# Substitutions in a minibinder against SufE

The target is the bacterial Fe-S metabolism protein SufE.

Target sequence: MTLSEKRDALVETFTLLPDDEERFRHLLTLGRRYAALDARYHTDDRLLPGCISRLWLQPELRDGRCYFHMDADAQISKGIAALMCDFYNGETPADILATEPDFLAEVGLPQALSANRSNALASLRRYIKAFAQSCLQPASA

Starting binder: SIEEILRNGTAEEILTFAFRLLSESKDPDPDTAEAALDRLDEFLASDDRGKAAEILEELYRRVRQ

Modelled complex:
């Protein structure tokens, strides 16, 4: 499935839901699909900066594709991070760098969930892009 | 009752009830609504049902005005 197809599928999933309460429930469900990280990975260097709740990230490059393992102590934060991670997981570093997560504006999240989350979403985007970039850079000479 | 929801409800059920209350608000300020949900989520994550109850009860009173 291409990133364009994943984008369309994510948007369609949310827009087909009958109302904002069901979109909220679905968001929480996406977060629950992310297994808790082992306690040894709950370290400060894995915390995403700029988030009110704690959100830990563990990126992995496997067979030329990026995977973002994630944990959070708050359910709404975890669901929002899961949207971004689901979009980029299993994609090449080059495709991640070439593709903006503009689907977030189209899924129709209620304003109570998105009005002032731009800093946290931007921080997560920067983290994902930085990892993908590091995967493409040659080792220091 | 609201107390029974807070005592017996899952974190998801409590959060969903709060979201519904905010959606019913006559004059919802998005910044205030987001902050309330975030605080509620954080207290539920730390299993502080007392603080969560205070937040949800305040929301309930405001919406029922």
């Amino acid at each position: 499935m291409t990133l364009s197809e994943k984008r369309d599928a994510l948007v369609e999933t949310f827009t087909l839901l009958p109302d904002d309460e069901e979109r909220f429930r679905h968001l929480l469900t996406l977060g629950r699909r992310y297994a808790a990280l082992d306690a040894r990975y709950h370290t400060d260097d894995r915390l995403l900066p700029g988030c009110i709740s704690r959100l830990w990230l563990q990126p992995e490059l496997r067979d030329g594709r990026c995977y973002f393992h994630m944990d959070a102590d708050a359910q709404i934060s975890k669901g929002i991070a899961a949207l971004m991670c689901d979009f980029y997981n299993g994609e090449t570093p080059a495709d991640i760098l070439a593709t903006e997560p503009d689907f977030l504006a189209e899924v129709g999240l209620p304003q109570a969930l998105s009005a002032n989350r731009s800093n946290a979403l931007a921080s997560l985007r920067r983290y994902i892009k930085a990892f993908a970039q590091s995967c493409l850079q040659p080792a220091s000479a | 009752s609201i107390e029974e929801i807070l005592r017996n409800g899952t974190a998801e059920e409590i959060l969903t009830f709060a979201f519904r209350l905010l959606s019913e608000s006559k004059d919802p300020d998005p910044d205030t609504a987001e902050a309330a949900l975030d605080r509620l989520d954080e207290f539920l994550a730390s299993d502080d049902r007392g603080k969560a109850a205070e937040i949800l009860e305040e929301l309930y009173r405001r919406v029922r005005q």

All structures and effects on binding described here are computed predictions, not measurements.

## T16I and L22V

In the binder's second helix, Thr16 lies against SufE's Glu21 and Arg25, while Leu22 has no consistent partner. Replacing both is predicted to be helpful, and this design becomes the template for further substitutions.

Ile16 keeps both neighbours and adds the target's Phe24, and Val22 grazes its Ala112. A more hydrophobic side chain beside the aromatic ring is a plausible gain, though the two effects cannot be separated.

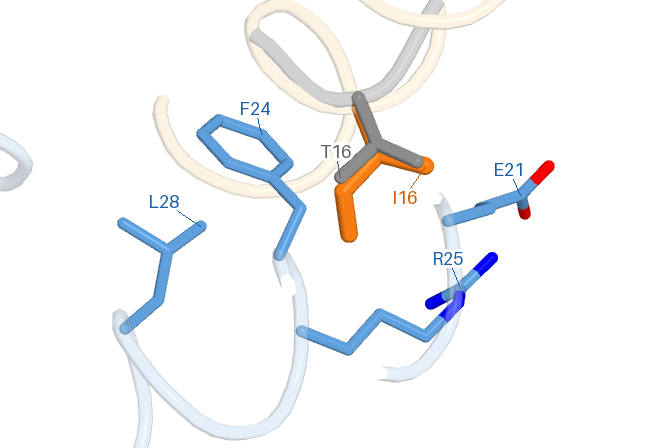
T16I beside SufE's Glu21, Phe24 and Arg25, with the old side chain gray, the new one orange and target residues blue. Each close-up shows one of several predicted models, with close polar atoms joined by dashes; only those that persist from model to model count as bonds in the text.

## I16L, E34R and L37V

Ile16 covers SufE's Glu21, Phe24 and Arg25. In the binder's third helix, Glu34 hydrogen-bonds to the target backbone from Ala115 to Arg117, and Leu37 brushes the target's Ile76, Ala112 and Leu113. The combination is predicted to be harmful and is not kept.

Leu16 loses Glu21, Val37 retains only a light touch on Ile76, and Arg34 bonds instead to the backbone of SufE's Gln111. Thinner packing could be responsible, as could a positive charge near Arg117.

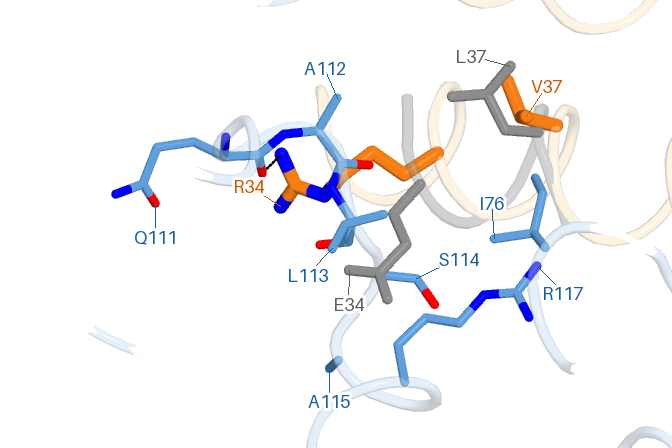
E34R and L37V with SufE's Ile76, Gln111 to Ala115, and Arg117.

## E34D and D41F

Both original residues bond to SufE's backbone, Glu34 at Ala115 to Arg117 and Asp41 at Gln75 and Ile76. The prediction is that this pair is very harmful, so the template stands.

The binder can no longer be placed reliably. A phenyl ring cannot replace the hydrogen bonds of Asp41, which is a likely cost, although the shortened Asp34 may contribute.

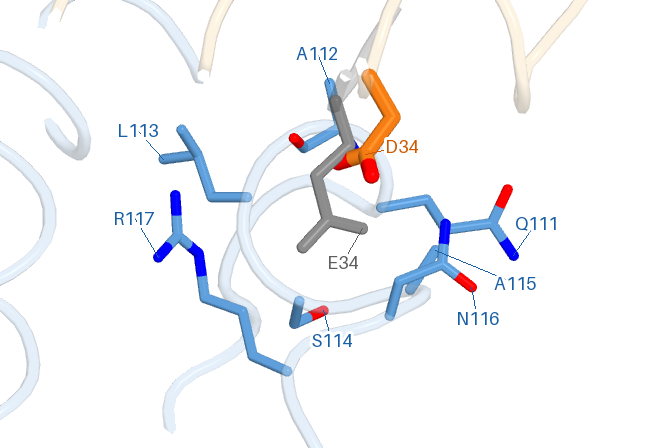
E34D laid onto the template's pose, beside SufE's Gln111 to Arg117.

## E34A, L40I and E42D

Here Glu34 gives up the carboxylate that bonds to the target backbone. The binder's Leu40 has no regular contact, and its Glu42 just reaches SufE's Ile52. Together the substitutions are predicted to be helpful, and all three enter the template.

Ala34 lightly meets the target's Gln111 and Ser114, Asp42 skims its Ile52, Ser53 and Ala74, and Ile40 stays out of contact. These contacts do not explain the gain. Perhaps the glutamate's hydrogen bonds never repay the cost of fitting a long, charged group there.

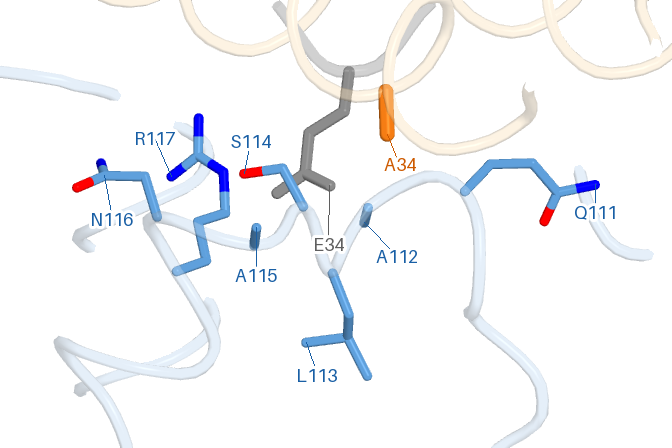
E34A alongside SufE's Gln111 to Arg117.

## E12F, I16L, R20V and D41S

The binder's Glu12 and Arg20 form salt bridges with SufE's Arg32 and Glu21 respectively. Ile16 rests on the same target helix, and Asp41 now bonds to the target backbone from Gln75 to Ser77. This set is predicted to be very harmful and is dropped.

No dependable complex emerges. Removing three charged anchors at once could account for that, but no single substitution can be blamed.

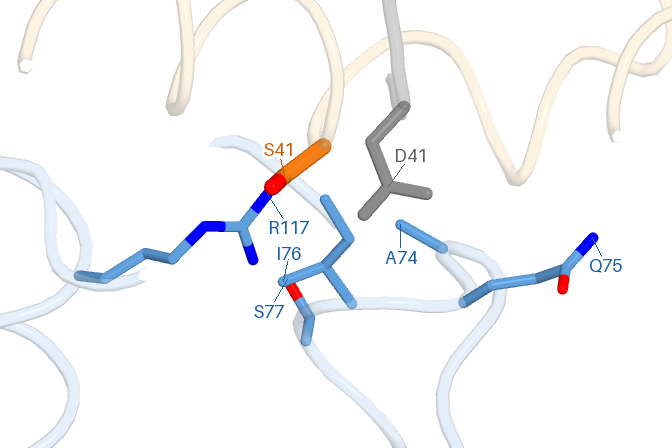
D41S laid onto the template's pose, with SufE's Ala74 to Ser77 and Arg117.

## L15I and D41R

Leu15 sits against SufE's Phe24, Gln75 and Ile76, sharing the last two with the binder's Asp41. Changing both is predicted to be strongly harmful, leaving the template as it is.

The modelled placement is too uncertain to give contacts. Aspartate probably accepts hydrogen bonds from backbone NH groups at the start of a target helix, a job that a long, positive arginine cannot do. The β-branched Ile15 may also fit less well.

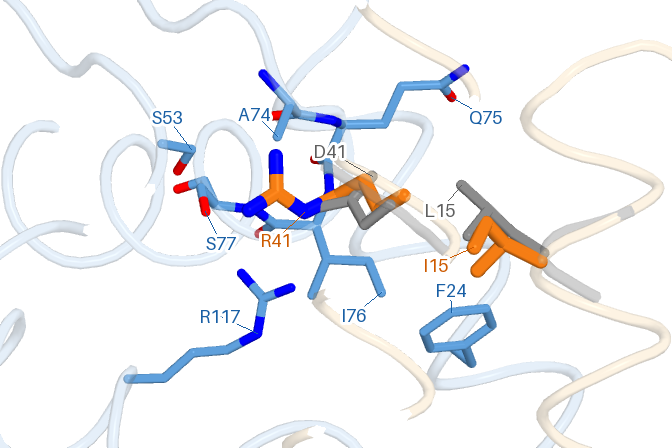
D41R and L15I laid onto the template's pose, near SufE's Phe24, Ala74 to Ser77 and Arg117.

## E12Y, L15M, D41T and A45P

These substitutions alter Glu12 at SufE's Arg32, Leu15 at its Phe24, Asp41 at its Gln75 to Ser77 backbone, and Ala45 against its Asp73 and Ala74. They are predicted to be very harmful, and none is retained.

The binder again finds no convincing position. Besides the lost carboxylates, proline may distort the binder's third helix, since it lacks a backbone NH.

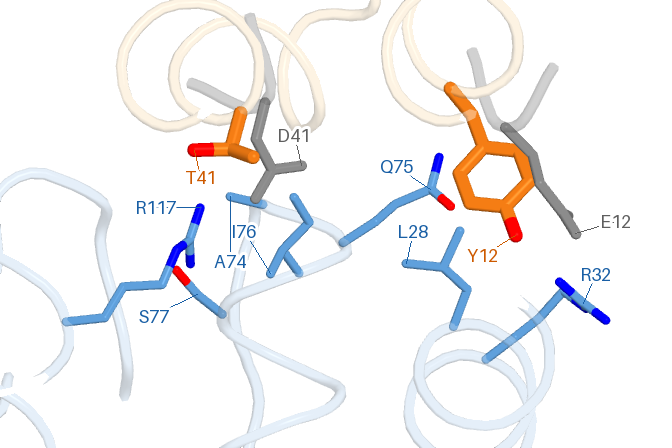
D41T and E12Y laid onto the template's pose, with SufE's Leu28, Arg32 and Ala74 to Ser77.

## F19V, D38L, D41Q and A45R

The binder's Phe19 lies across SufE's Asp20, Glu21 and Phe24, and its Asp38 pairs with the target's Arg117. Asp41 and Ala45 together cover SufE's Asp73 to Ser77. A very harmful effect is predicted, and the template is unchanged.

With the arrangement in doubt, the cause is open. The design gives up an aromatic ring, a salt bridge and the Asp41 carboxylate, any of which could matter.

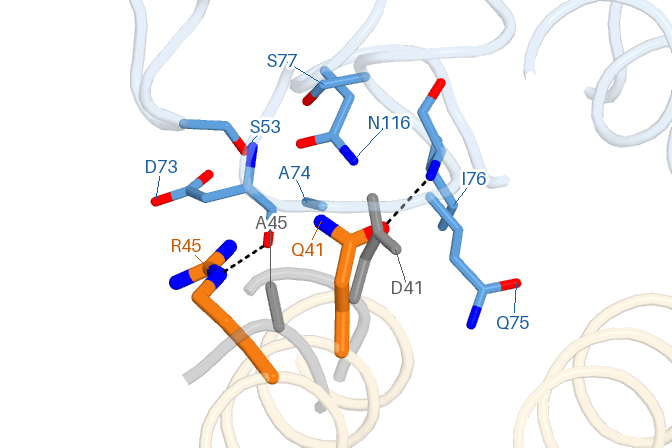
D41Q and A45R with SufE's Ser53, Asp73 to Ser77 and Asn116.

## A11D, S23L, D31Q and D47G

Ala11 and Ser23 make glancing contact with SufE's Gln75 and Gln111 respectively, while the binder's Asp31 and loop residue Asp47 have no stable partners. The four substitutions are predicted to be helpful and define the new template.

Leu23 settles against the target's Asp20 and Gln111. Gln31 meets the target's Ser114 and hydrogen-bonds to the backbone of its Leu113 and Ala115, and the binder's Asp38 gains a bond to SufE's Asn116. Asp11 and Gly47 add no contacts, so positions 23 and 31 are the likelier contributors, though neither is tested alone.

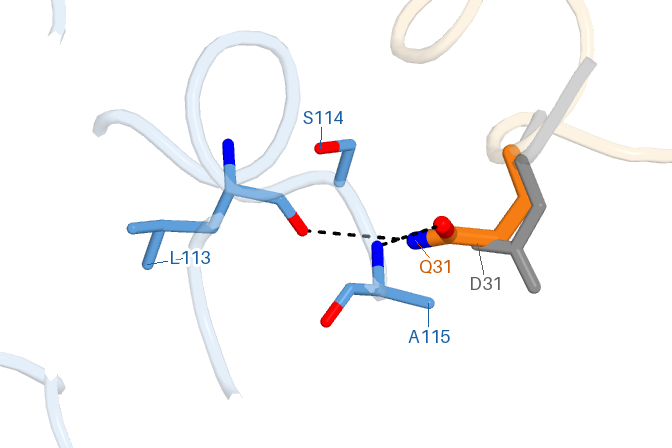
D31Q beside SufE's Leu113, Ser114 and Ala115.

## F19N and R20I

Phe19 now spans SufE's Asp20, Glu21, Phe24 and Gln111. Arg20 pairs with that same Glu21, though it also sits near the target's like-charged Arg25. Replacing the two is predicted to be very harmful, so both stay.

Asn19 holds only Phe24, Ile20 touches Glu21 without a salt bridge, and the binder's Gln31 loses its backbone bonds. Any relief of charge repulsion seems to be outweighed by the lost packing and pairing.

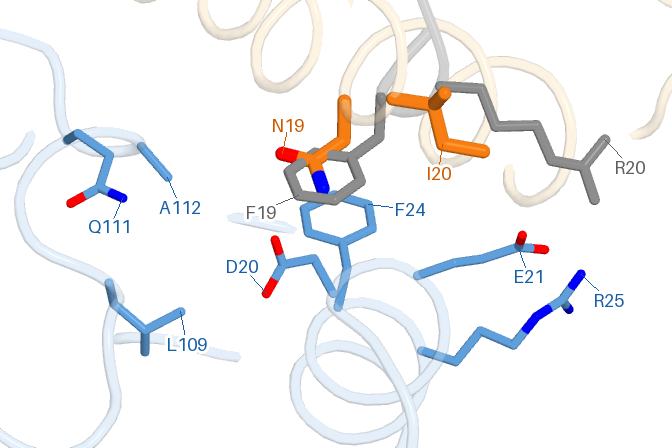
F19N and R20I with SufE's Asp20, Glu21, Phe24, Arg25 and Gln111.

## L15E, L23V and D41S

Leu15 contacts SufE's Phe24, Gln75 and Ile76, and Leu23 its Asp20 and Gln111. In this template Asp41 supplements its backbone bonds with a salt bridge to the target's Arg117. The changes are predicted to be very harmful and are set aside.

Glu15 keeps only Phe24, and Val23 falls out of contact. Ser41 still bonds to Gln75 but loses the other hydrogen bonds and the salt bridge. Serine looks like a partial substitute at best, and a charge probably suits the hydrophobic surroundings of position 15 poorly.

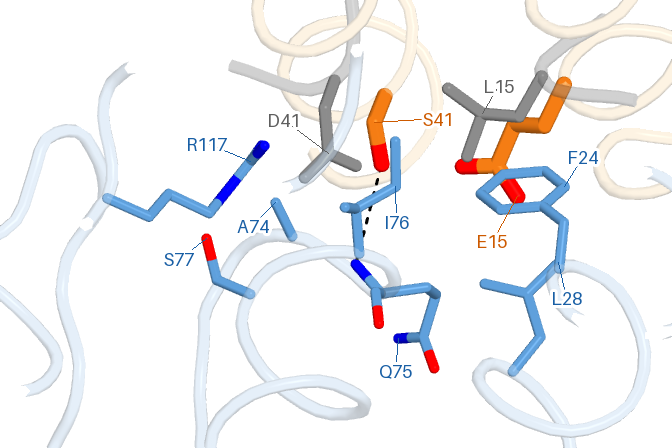
D41S and L15E with SufE's Phe24, Ala74 to Ser77 and Arg117.

## E12M, I16E and A34I

Glu12 meets SufE's Leu28 and Arg32, Ile16 its Glu21, Phe24 and Arg25, and Ala34 its Ser114. This trio is predicted to be harmful and is not carried forward.

Met12 keeps both neighbours without the salt bridge. Glu16 gains a bridge to Arg25 but leaves Glu21, and Ile34 shifts to the target's Ala112. The new ion pair apparently cannot offset the losses, which include the contact between the binder's Leu15 and SufE's Ile76.

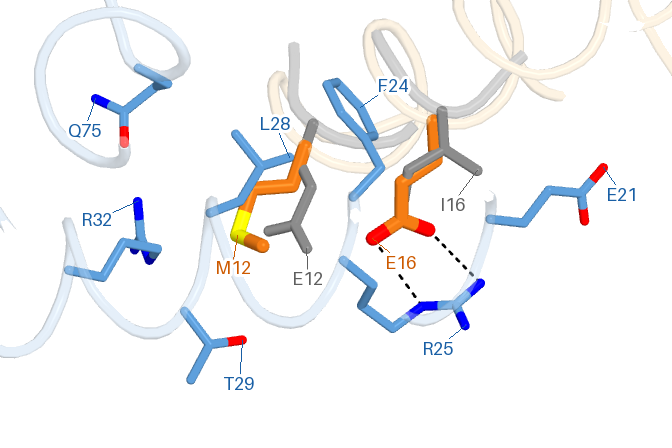
I16E and E12M with SufE's Glu21, Phe24, Arg25, Leu28 and Arg32.

## E12T, L23F and A45M

In the template, Glu12 pairs with SufE's Arg32, Leu23 leans on its Asp20 and Gln111, and Ala45 on its Asp73 and Ala74. The predicted effect is harmful, and the template holds.

Met45 finds no new partners, Thr12 bonds to the target's Gln75, and Phe23 moves to its Pro110. The binder's Leu15 also comes off SufE's Phe24 and Ile76, suggesting that the second helix is less well seated.

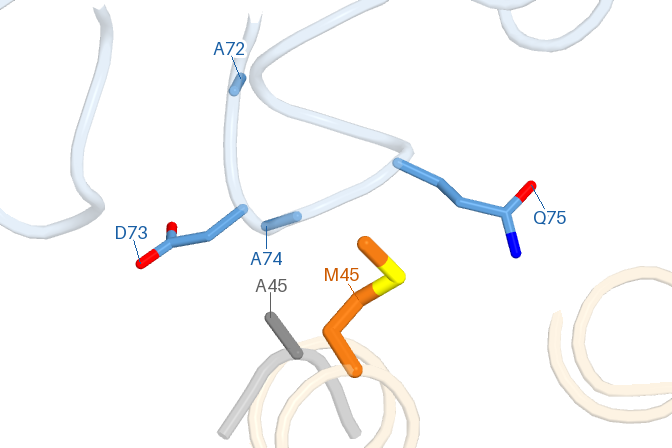
A45M beside SufE's Ala72 to Gln75.

## D11M, D38E and D41N

Asp11 only brushes SufE's Gln75. Asp38 bonds to the target's Asn116 and Asp41 to its backbone, and both pair with its Arg117. Replacing the three aspartates is predicted to be very harmful, so they remain.

Met11 is still marginal, and Glu38 keeps the salt bridge but not the hydrogen bond. Asn41 bonds to SufE's Gln75 and Ile76 but loses its Ser77 and Arg117. Because asparagine is so close to aspartate in shape, the charge at position 41 probably matters, although Glu38 may share the blame.

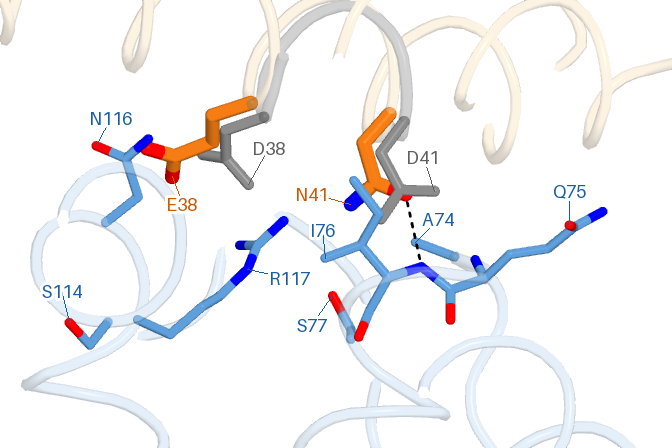
D41N and D38E with SufE's Ala74 to Ser77, Asn116 and Arg117.

## L15F and L37M

Both binder leucines now rest on SufE's Phe24 and Ile76, with Leu15 also reaching its Gln75. Exchanging them for other hydrophobic residues is predicted to be harmful, and the leucines stay.

Phe15 and Met37 keep the same partners, but the binder's Gln31 loses its hold on the target's Leu113 to Ala115. Altered shapes may nudge the binder, though the contacts give no clear explanation.

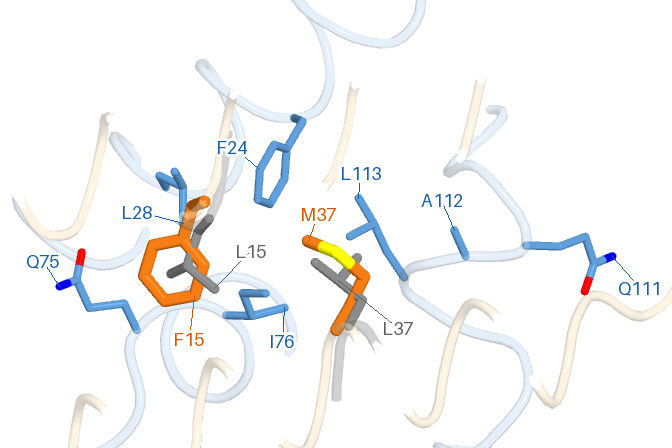
L15F and L37M with SufE's Phe24, Gln75, Ile76 and Gln111 to Leu113.

## L15Y, F19K and L37D

The binder's Leu15, Phe19 and Leu37 all converge on SufE's Phe24, and the leucines also share its Ile76. These substitutions are predicted to be very harmful and are discarded.

There is no trustworthy bound model to inspect. Two charges and a hydroxyl would be costly to bury in this hydrophobic cluster, which is the likely difficulty.

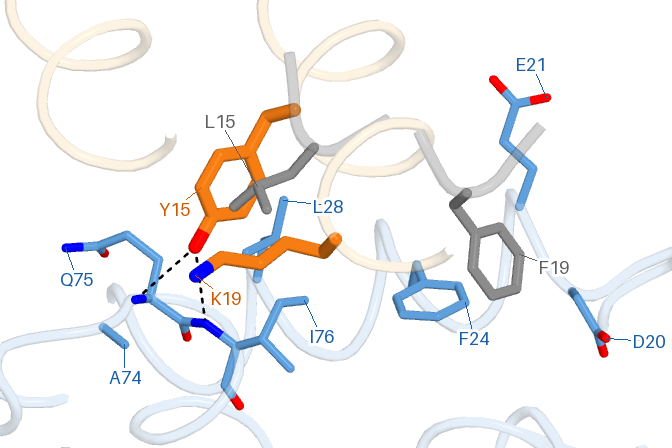
L15Y and F19K with SufE's Asp20, Glu21, Phe24, Gln75 and Ile76.

## I2L and E57R

Ile2 and Glu57, in the binder's first and fourth helices, make no lasting contact with SufE. The pair is predicted to be harmless but brings no clear gain, so the template is kept.

Neither new residue engages the target. The binder's Gln31 loses its contacts here too, which cautions against using that loss to explain other outcomes.

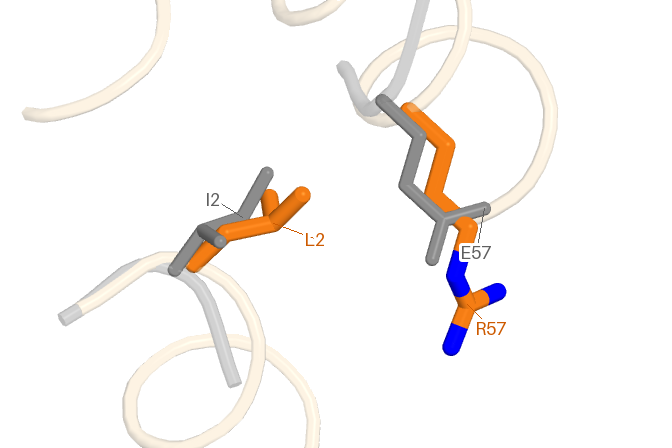
I2L and E57R, with no SufE residue close enough to draw.

## The final design

The best design carries A11D, T16I, L22V, S23L, D31Q, E34A, L40I, E42D and D47G. It is predicted to bind far better than the starting binder, with a confidently modelled interface.

Final sequence: SIEEILRNGTDEEILIFAFRLVLESKDPDPQTAAAALDRIDDFLASGDRGKAAEILEELYRRVRQ

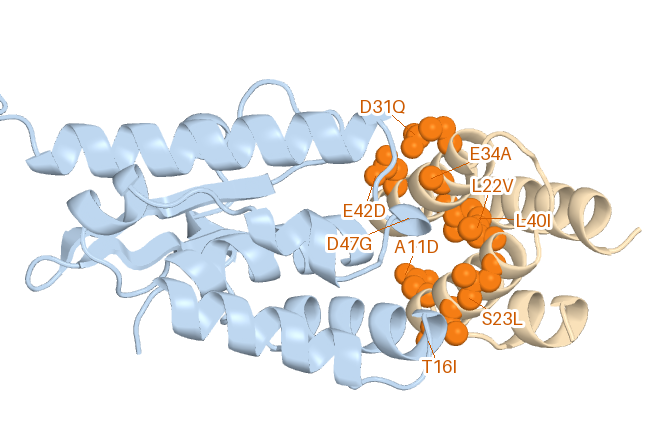
The final complex, with SufE pale blue, the binder pale orange and side chains that differ from the start as orange spheres.

## What SufE wants from a binder

The predictions favor aspartate at binder position 41, facing SufE's Gln75 to Ser77 backbone and Arg117. Every design that replaces it fares far worse, although none changes it alone. They also favor a hydrophobic cluster of Leu15, Ile16, Phe19 and Leu37 over the target's Phe24 and Ile76, extended by Val22 and Leu23 toward its Gln111.

Around this cluster, the preferred charges are complementary: the binder's Glu12, Arg20 and Asp38 meet SufE's Arg32, Glu21 and Arg117 respectively. Alanine suffices at binder positions 34 and 45, and Gln31 offers backbone hydrogen bonds that appear dispensable.

Since all substitutions come in groups, these preferences are inferred. The predictions argue against removing the Asp41 carboxylate, putting polar groups into the cluster, reshaping its leucines, or trading the surrounding salt bridges for hydrophobic contact.